Binder design against chromatin structure-remodeling complex protein BSH

Target, BSH from Mesangiospermae: MKPLPSTSSKNPVKFRMPTADNLVPIRLDIEIDGHRFKDAFTWNPSDPDSEVVVFAKRTVKDLKLPPAFITQIAQSIQSQLAEFRSFEGQDMQTGEKIVPIKLDLRVNHTLIKDQFLWDLNNFESDPEEFARTFCKDLGVEDPEVGPAIAVAIREQLYEIAIQSVTSARETRISKKGRRGAEHIPASKASGTALDLMKLFGNKSSIIRKRREWDVYEPIVDILSNEEVDVLEAREDRNARRID

Starting minibinder, 65 residues: GRVKDGYEIPFQRGVSEEIAAKAALVIIEEVYRDIPPEKLYSMTVEIKEGRTTKVRVYVEYEEDD

A model of the two together, with the target as the first chain:
Amino acid sequence: MKPLPSTSSKNPVKFRMPTADNLVPIRLDIEIDGHRFKDAFTWNPSDPDSEVVVFAKRTVKDLKLPPAFITQIAQSIQSQLAEFRSFEGQDMQTGEKIVPIKLDLRVNHTLIKDQFLWDLNNFESDPEEFARTFCKDLGVEDPEVGPAIAVAIREQLYEIAIQSVTSARETRISKKGRRGAEHIPASKASGTALDLMKLFGNKSSIIRKRREWDVYEPIVDILSNEEVDVLEAREDRNARRID
Amino acid sequence: GRVKDGYEIPFQRGVSEEIAAKAALVIIEEVYRDIPPEKLYSMTVEIKEGRTTKVRVYVEYEEDD
């Protein structure tokens, strides 16, 4: 097992993606006049903002989408980057946190289900390497599956990182309102070992017994054209109802 | 008769030894919920590396027959 080099310090950690790089997951789901465009990828927040418009124009040209998509794509990326940047400089709640990652996605004809635990303080983690190993080990040949898995992991890590900022803010507010209380010392004293035991000690659903080991192996199914058509139609109806 | 069984928790690759040890303790608590200590012959902790890092505890115990 590898040590976690960036998490041994007790200094506050500033907001960032809990991965080796700081790549932001971007998800687009845009519908204009019956044309629907979906995509998911990563973005370097250090890139010039002008690259967003360049990307939008190139995407529309390459996919022969109506020109109205240029503005919608660019605005969606810019909005998601603005959200990410709004957390920069803020303190994250520190300490070892172990979270479940659940994969439940379809990429073209490939249906993927898996689940495992992730250490948020592992800043050497590499969702793209996990996805590459996943595809290699399970014989997944579609080159779009690996990137989709990596983005799905990054989205969950990003959401949890945001919650860590919110939780740190609420802890400071609670500390101010409870200056005479011993809550903060008890929480700080609970450390990594106690947190893990509280989180997992009474949660037997995380522990897999030997008779279940094969059932919990990743599910990778290859769907027929008919099955894909049914799922795509269902997904389109669900997107309209959510509106 | 004598029975062999196992328990596991899967993690991302490269989980630290410290976290793996704590996961093993969580599993050991579950073993003692399932198996009376007087019937337990052995427990063996294994770290199995692959796509995920699995923290496993193998047990041997006496089952009434």

All structures and binding outcomes here are computed estimates, and none has been tested by experiment.

Step 1. Q: Which better describes the Glu8Ile variant: a stronger predicted binder than the starting design, or a weaker one? A: A far weaker one. In the binder's first strand, Glu8 forms a backbone hydrogen bond with target Arg208 and lies against Arg208 and Trp213. The variant cannot be placed reliably on the target, so its contacts are unknown, but an acidic side chain plausibly suits the neighbouring arginine. The starting design remains the incumbent, the best design so far.

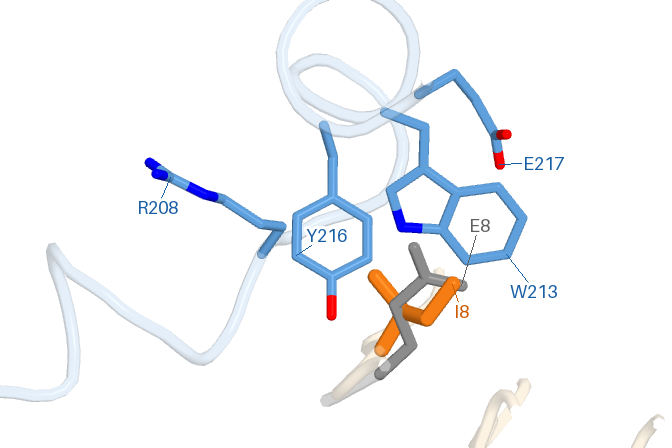
Glu8Ile near target Arg208 and Trp213, with the old side chain gray, the new one orange and target residues blue. Throughout, dashed lines are the polar contacts of just the one model drawn; a bond that most other predictions lack is treated as absent in the text.

Step 2. Q: Is predicted binding enhanced by Gln12Glu, Arg13Trp and Ile19Tyr together? A: No, diminished. In the incumbent's loop, Gln12 hydrogen bonds to the target backbone at Leu117 and Asp119, while Arg13 engages target Glu129 and Thr133. Binder helix residue Ile19 touches target Glu96 and Ile98. The variant yields no dependable bound structure, and no single edit can be blamed. All three are dropped.

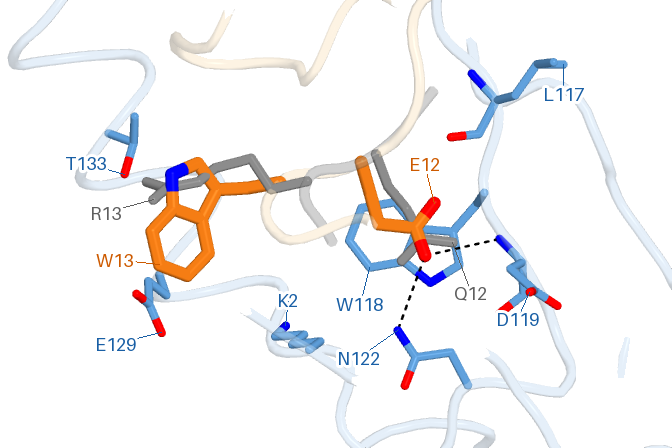
Gln12Glu and Arg13Trp, with target Leu117, Trp118, Asp119, Glu129 and Thr133.

Step 3. Q: Summarise the predicted consequence of Ile9Met. A: Enhanced binding. In the first strand, Met9 keeps isoleucine's contacts with target Leu117, Ile206 and Ile207 and also reaches Phe200. The longer, flexible side chain probably fills this hydrophobic patch better. Among other shifts, binder Ile19 and Lys22 gain contact with target Leu199, while binder Pro10 loses target Phe116. Met9 is carried forward.

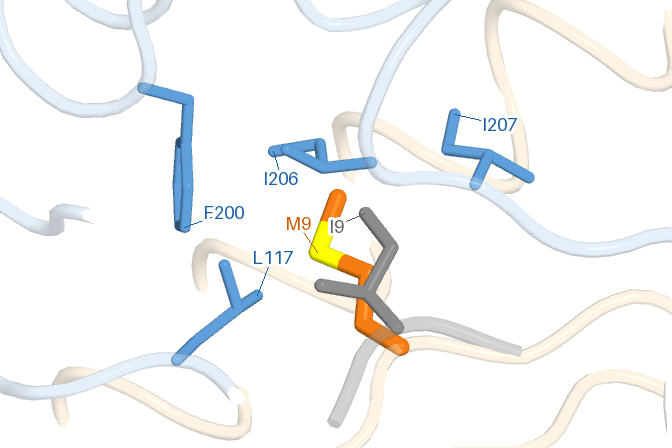
Ile9Met among target Leu117, Phe200, Ile206 and Ile207.

Step 4. Q: Evaluate Gly6Met against the incumbent. A: It is predicted to underperform by a wide margin. Binder Gly6 makes a backbone hydrogen bond with target Arg210, whereas the variant has no trustworthy placement. This strand position may need glycine's small size or backbone freedom. Gly6 stays.

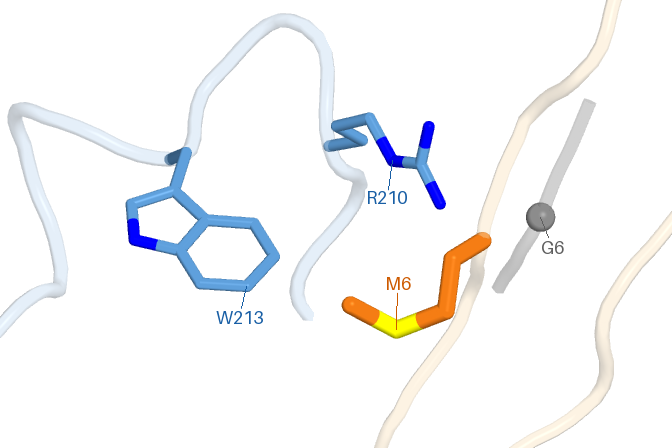
Gly6Met beside target Arg210 and Trp213.

Step 5. Q: Is the Glu8Arg variant modelled as a stronger binder than the incumbent, or a weaker one? A: A weaker one. Arg8 retains the backbone bond to target Arg208 and the contact with Trp213, and adds a salt bridge to target Glu217. However, it no longer packs against Arg208, and binder Arg56 loses target Trp213. A positive charge beside Arg208 may cost more than the new bridge returns. Glu8 stays.

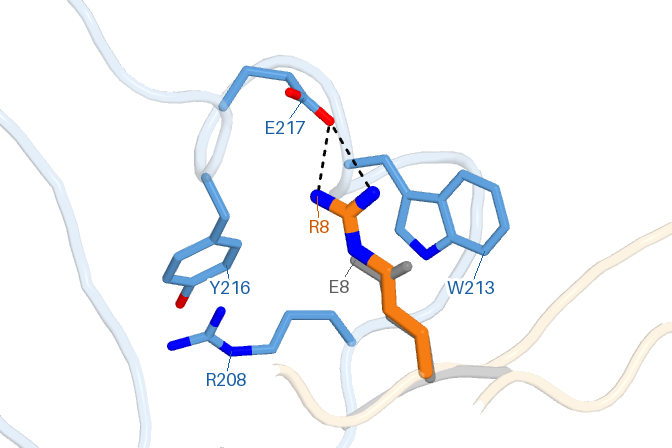
Glu8Arg with target Arg208, Trp213 and Glu217.

Step 6. Q: Do Gly6Ile, Phe11Leu and Arg51Ser together enhance predicted binding? A: No, it is greatly diminished. The edits replace the glycine bonded to target Arg210, the ring resting on target Ile98, Leu117 and Phe200, and the loop arginine paired with target Asp114 and Glu217. No reliable complex emerges. Step 4 makes position 6 a suspect, but the effects cannot be separated here, and the incumbent stands.

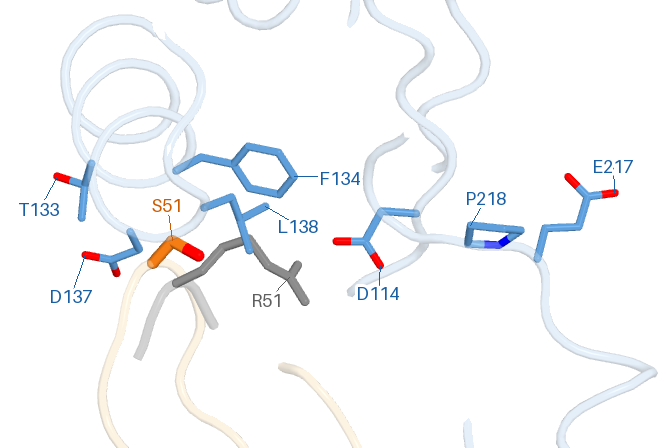
Arg51Ser with target Asp114, Phe134, Glu217 and Pro218.

Step 7. Q: Summarise the computed effect of Pro10Ala. A: Greatly enhanced binding. Both residues make the same backbone hydrogen bond with target Leu117, so the contacts do not explain the gain. One possibility is that removing proline's ring lets the binder strand adopt a better geometry for pairing. Ala10 joins Met9 in the incumbent.

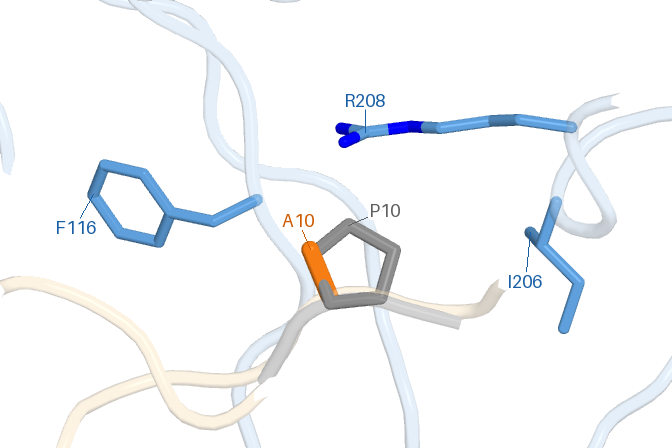
Pro10Ala near target Phe116, Ile206 and Arg208.

Step 8. Q: Evaluate how Lys22Arg compares with the incumbent. A: It is expected to roughly match it. On the binder helix, Lys22 lies against target Leu196, Leu199 and Phe200. Arginine keeps both leucine contacts and trades Phe200 for a salt bridge with target Glu96, apparently an even exchange. The edit is not retained.

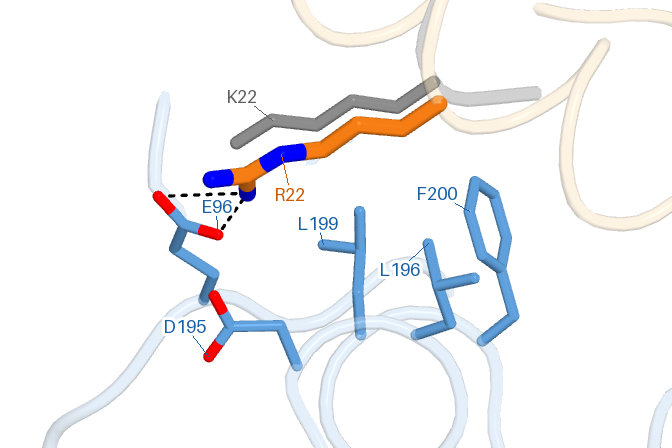
Lys22Arg with target Glu96, Leu196, Leu199 and Phe200.

Step 9. Q: With Met9 and Ala10 in place, does Glu8Ile give a stronger or a weaker predicted binder? A: A far weaker one. Ile8 preserves the backbone bond and the packing with target Arg208 and Trp213, but cannot form the salt bridge that Glu8 now makes with Arg208. New binder contacts with target Tyr216 and Glu217 do not compensate. Together with steps 1 and 5, this suggests that the negative charge matters. Glu8 stays.

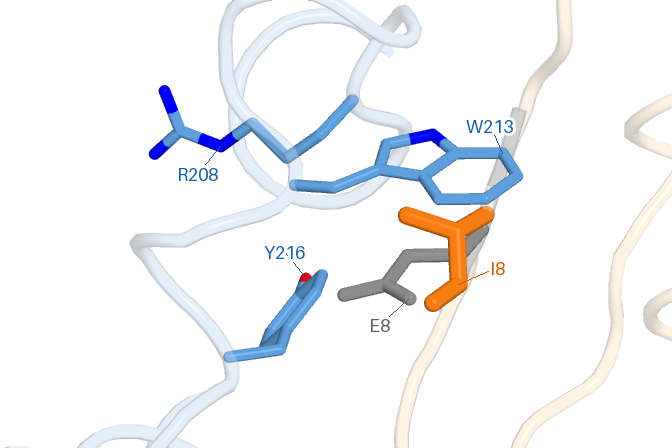
Glu8Ile beside target Arg208, Trp213 and Tyr216.

Step 10. Q: Is modelled binding enhanced by Glu17Pro? A: No, essentially unaltered. Neither residue makes lasting contact with the target. Proline often disrupts a helix, but this helical position appears to tolerate it. The incumbent is unchanged.

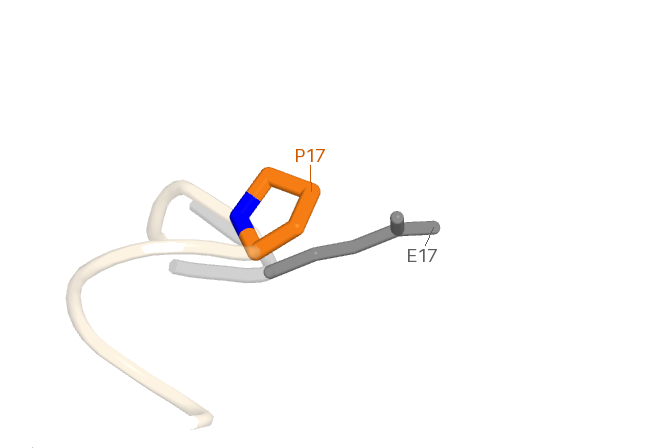
Glu17Pro, with no target residue close enough to be drawn.

Step 11. Q: Summarise the predicted consequence of Phe11Leu alone. A: Sharply reduced binding. From the first strand, Phe11 spans target Ile98, Leu117 and Phe200, whereas leucine reaches only Leu117. Binder Lys22 and Ala23 also lose target Phe200, and binder Val26 loses target Lys203. The larger ring probably both fills this hydrophobic site and helps seat the binder helix. Phe11 stays.

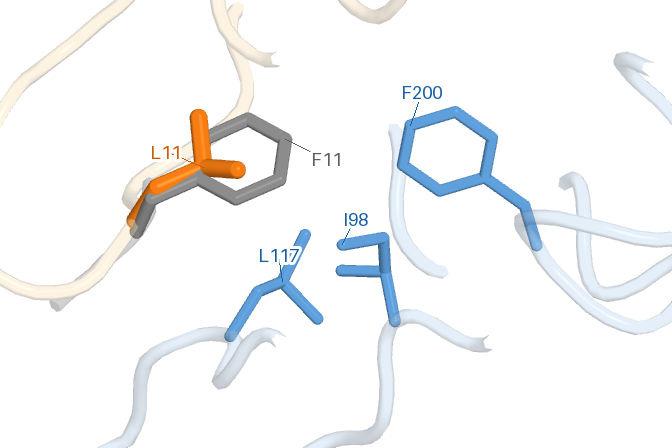
Phe11Leu among target Ile98, Leu117 and Phe200.

Step 12. Q: Evaluate Ala10Phe against the incumbent. A: It is predicted to fall far short. Phe10 keeps the backbone bond to target Leu117 and adds contacts with target Phe116 and Arg208, but binder Thr52 loses its contact with Phe116. The bulky ring may crowd the interface, a reminder that added contacts need not improve a design. Ala10 stays.

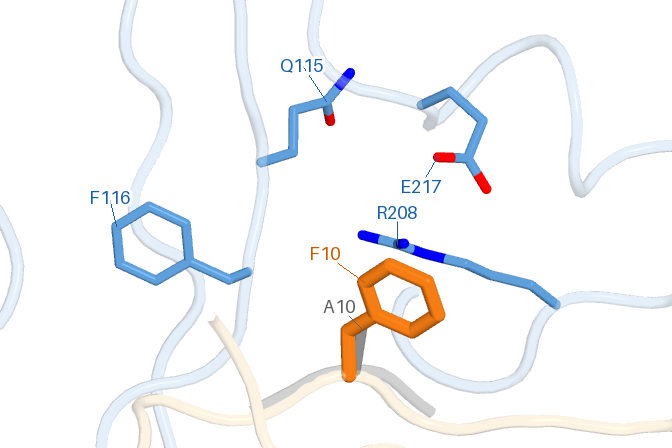
Ala10Phe with target Gln115, Phe116, Arg208 and Glu217.

Step 13. Q: Which better describes the Ile27Val variant: a stronger predicted binder or a weaker one? A: Neither; it is about equivalent. Both side chains reach target Ile207 from the binder helix, so isoleucine's extra carbon seems dispensable. The incumbent keeps Ile27.

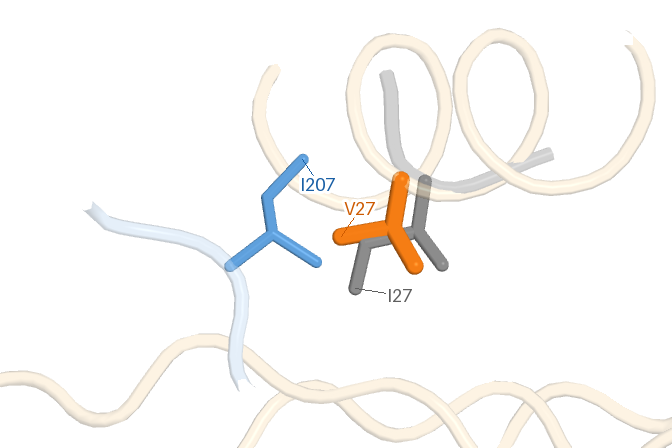
Ile27Val beside target Ile207.

Step 14. Q: Does Glu30Asp enhance computed binding? A: No, it is essentially unaltered. The shorter helix side chain retains both its charge and its contact with target Ile207, which may be why little changes. Glu30 remains.

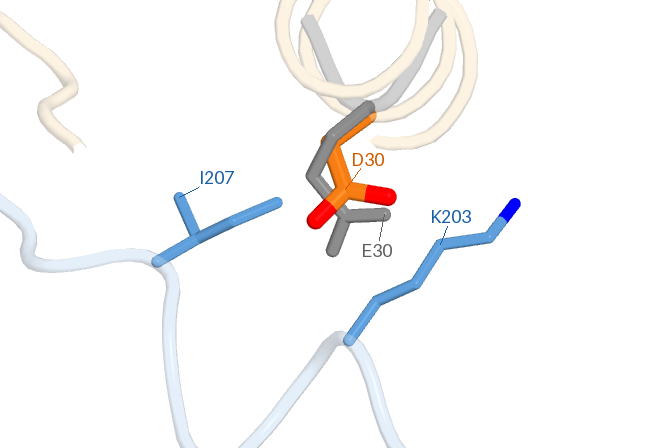
Glu30Asp near target Lys203 and Ile207.

Step 15. Q: Summarise the modelled effect of combining Ala10Gly, Ile19Lys and Val26Ile. A: Reduced binding. Gly10 keeps the backbone bond to target Leu117. Lys19 leaves target Ile98 and Leu199 for Glu96 and a salt bridge with Asp119. Ile26 gives up target Leu196, Phe200 and Lys203 and only grazes Ile207. The binder loop at positions 12 to 14 gains contacts, but binder Met9 and Phe11 both lose target Phe200. Poorer hydrophobic packing is a likely cause, though it cannot be assigned to one edit. None is kept.

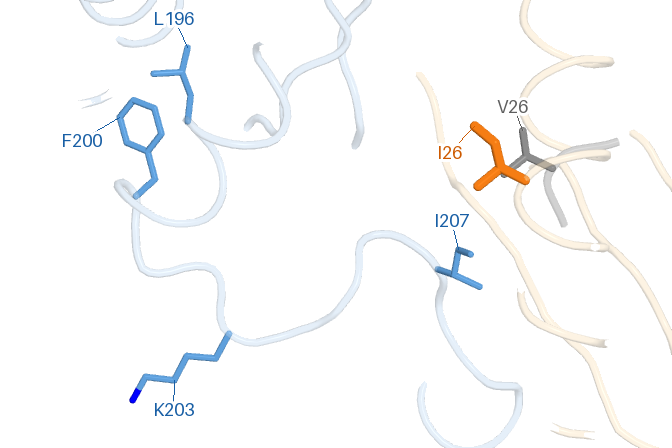
Val26Ile with target Leu196, Phe200, Lys203 and Ile207.

Step 16. Q: Evaluate Glu29Tyr, Arg33Ser and Arg51Ala together. A: The variant is predicted to outperform the incumbent. On the binder helix, Tyr29 meets target Ala193 and Leu196, where glutamate has no stable contact, and Ser33 removes a positive charge near target Lys203. In the loop, Ala51 gives up the salt bridge to target Asp114 and the contact with Pro218, but keeps Phe134 and adds Leu138. Added nonpolar packing and less repulsion may both help, although no edit is isolated. All three are carried forward.

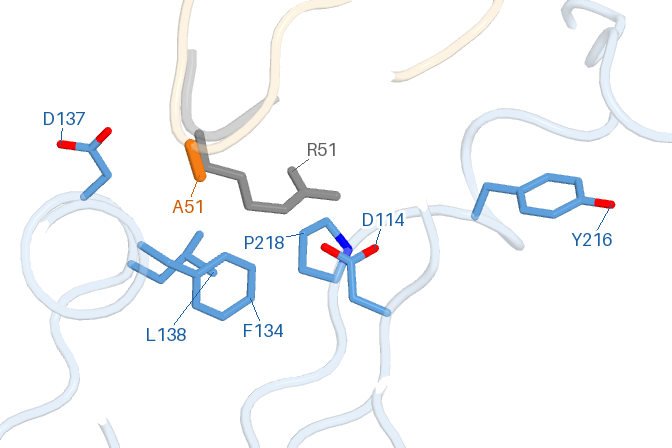
Arg51Ala with target Asp114, Phe134, Leu138 and Pro218.

Step 17. Q: Is the Ile19Phe variant expected to be a stronger binder than the incumbent, or a weaker one? A: A weaker one. Phe19 keeps isoleucine's contact with target Ile98 and extends to Leu199 and Phe200. These contacts do not account for the decline, though the ring may crowd a patch that binder Phe11 already occupies. Ile19 stays.

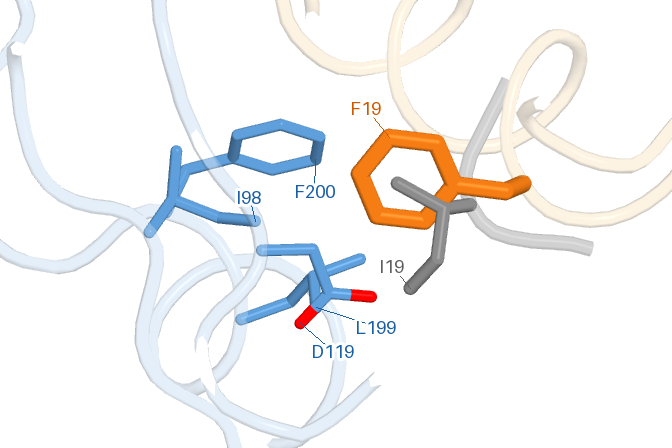
Ile19Phe near target Ile98, Leu199 and Phe200.

Step 18. Q: Is predicted binding enhanced by Lys22Val? A: No, essentially unaltered. Valine loses the salt bridge to target Glu96 and the contact with Leu199, keeps Leu196, and gains Met197 and Phe200. Neighbouring contacts along the binder helix also shift, and the gains and losses seem to cancel. Lys22 remains.

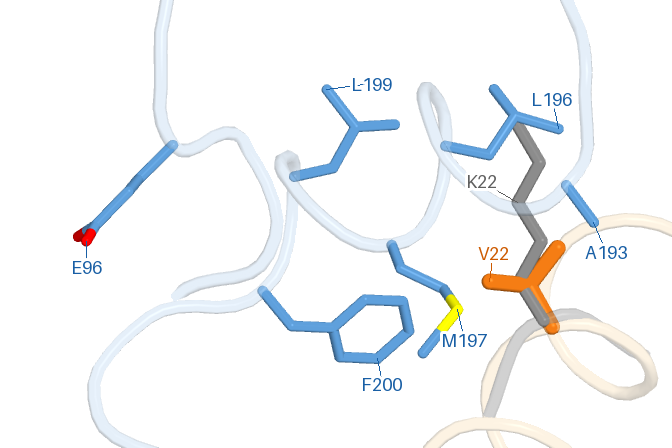
Lys22Val with target Glu96, Leu196, Met197, Leu199 and Phe200.

The best design overall comes from step 16. It carries Ile9Met, Pro10Ala, Glu29Tyr, Arg33Ser and Arg51Ala, has a confidently modelled interface, and is predicted to bind far better than the starting design.

Final sequence: GRVKDGYEMAFQRGVSEEIAAKAALVIIYEVYSDIPPEKLYSMTVEIKEGATTKVRVYVEYEEDD

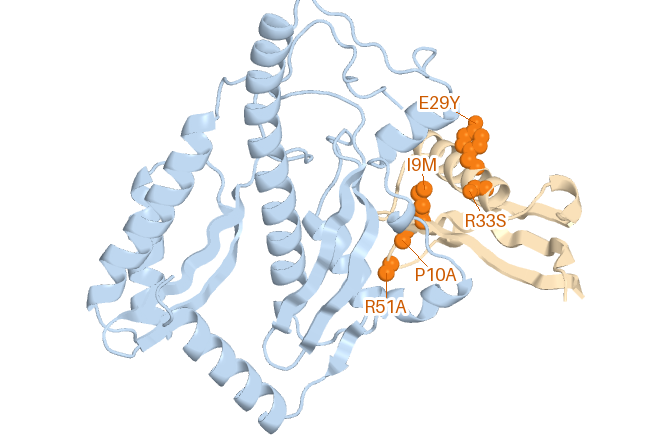
The final complex, with the target pale blue, the binder pale orange and side chains that differ from the start as orange spheres.

The predictions favor a binder whose residues 6 to 12 form backbone hydrogen bonds with target Arg210, Arg208 and Leu117. Along that stretch they prefer glycine at 6, glutamate at 8 beside target Arg208, and a small alanine at 10. Flexible methionine at 9 and aromatic phenylalanine at 11 cover the target's hydrophobic surface around Leu117 and Phe200.

On the binder helix, Ile19 and Val26 extend this nonpolar contact. Tyrosine at 29, uncharged serine at 33 and alanine at loop position 51 are favored as a set. Binder positions 17, 22, 27 and 30 tolerate the replacements tried.

The models argue against a large residue at binder position 6, isoleucine or arginine at 8, proline or phenylalanine at 10, the smaller leucine at 11, and phenylalanine at 19. Overall, they favor side chains that preserve the strand pairing and fit the hydrophobic surface over those that merely touch more of the target.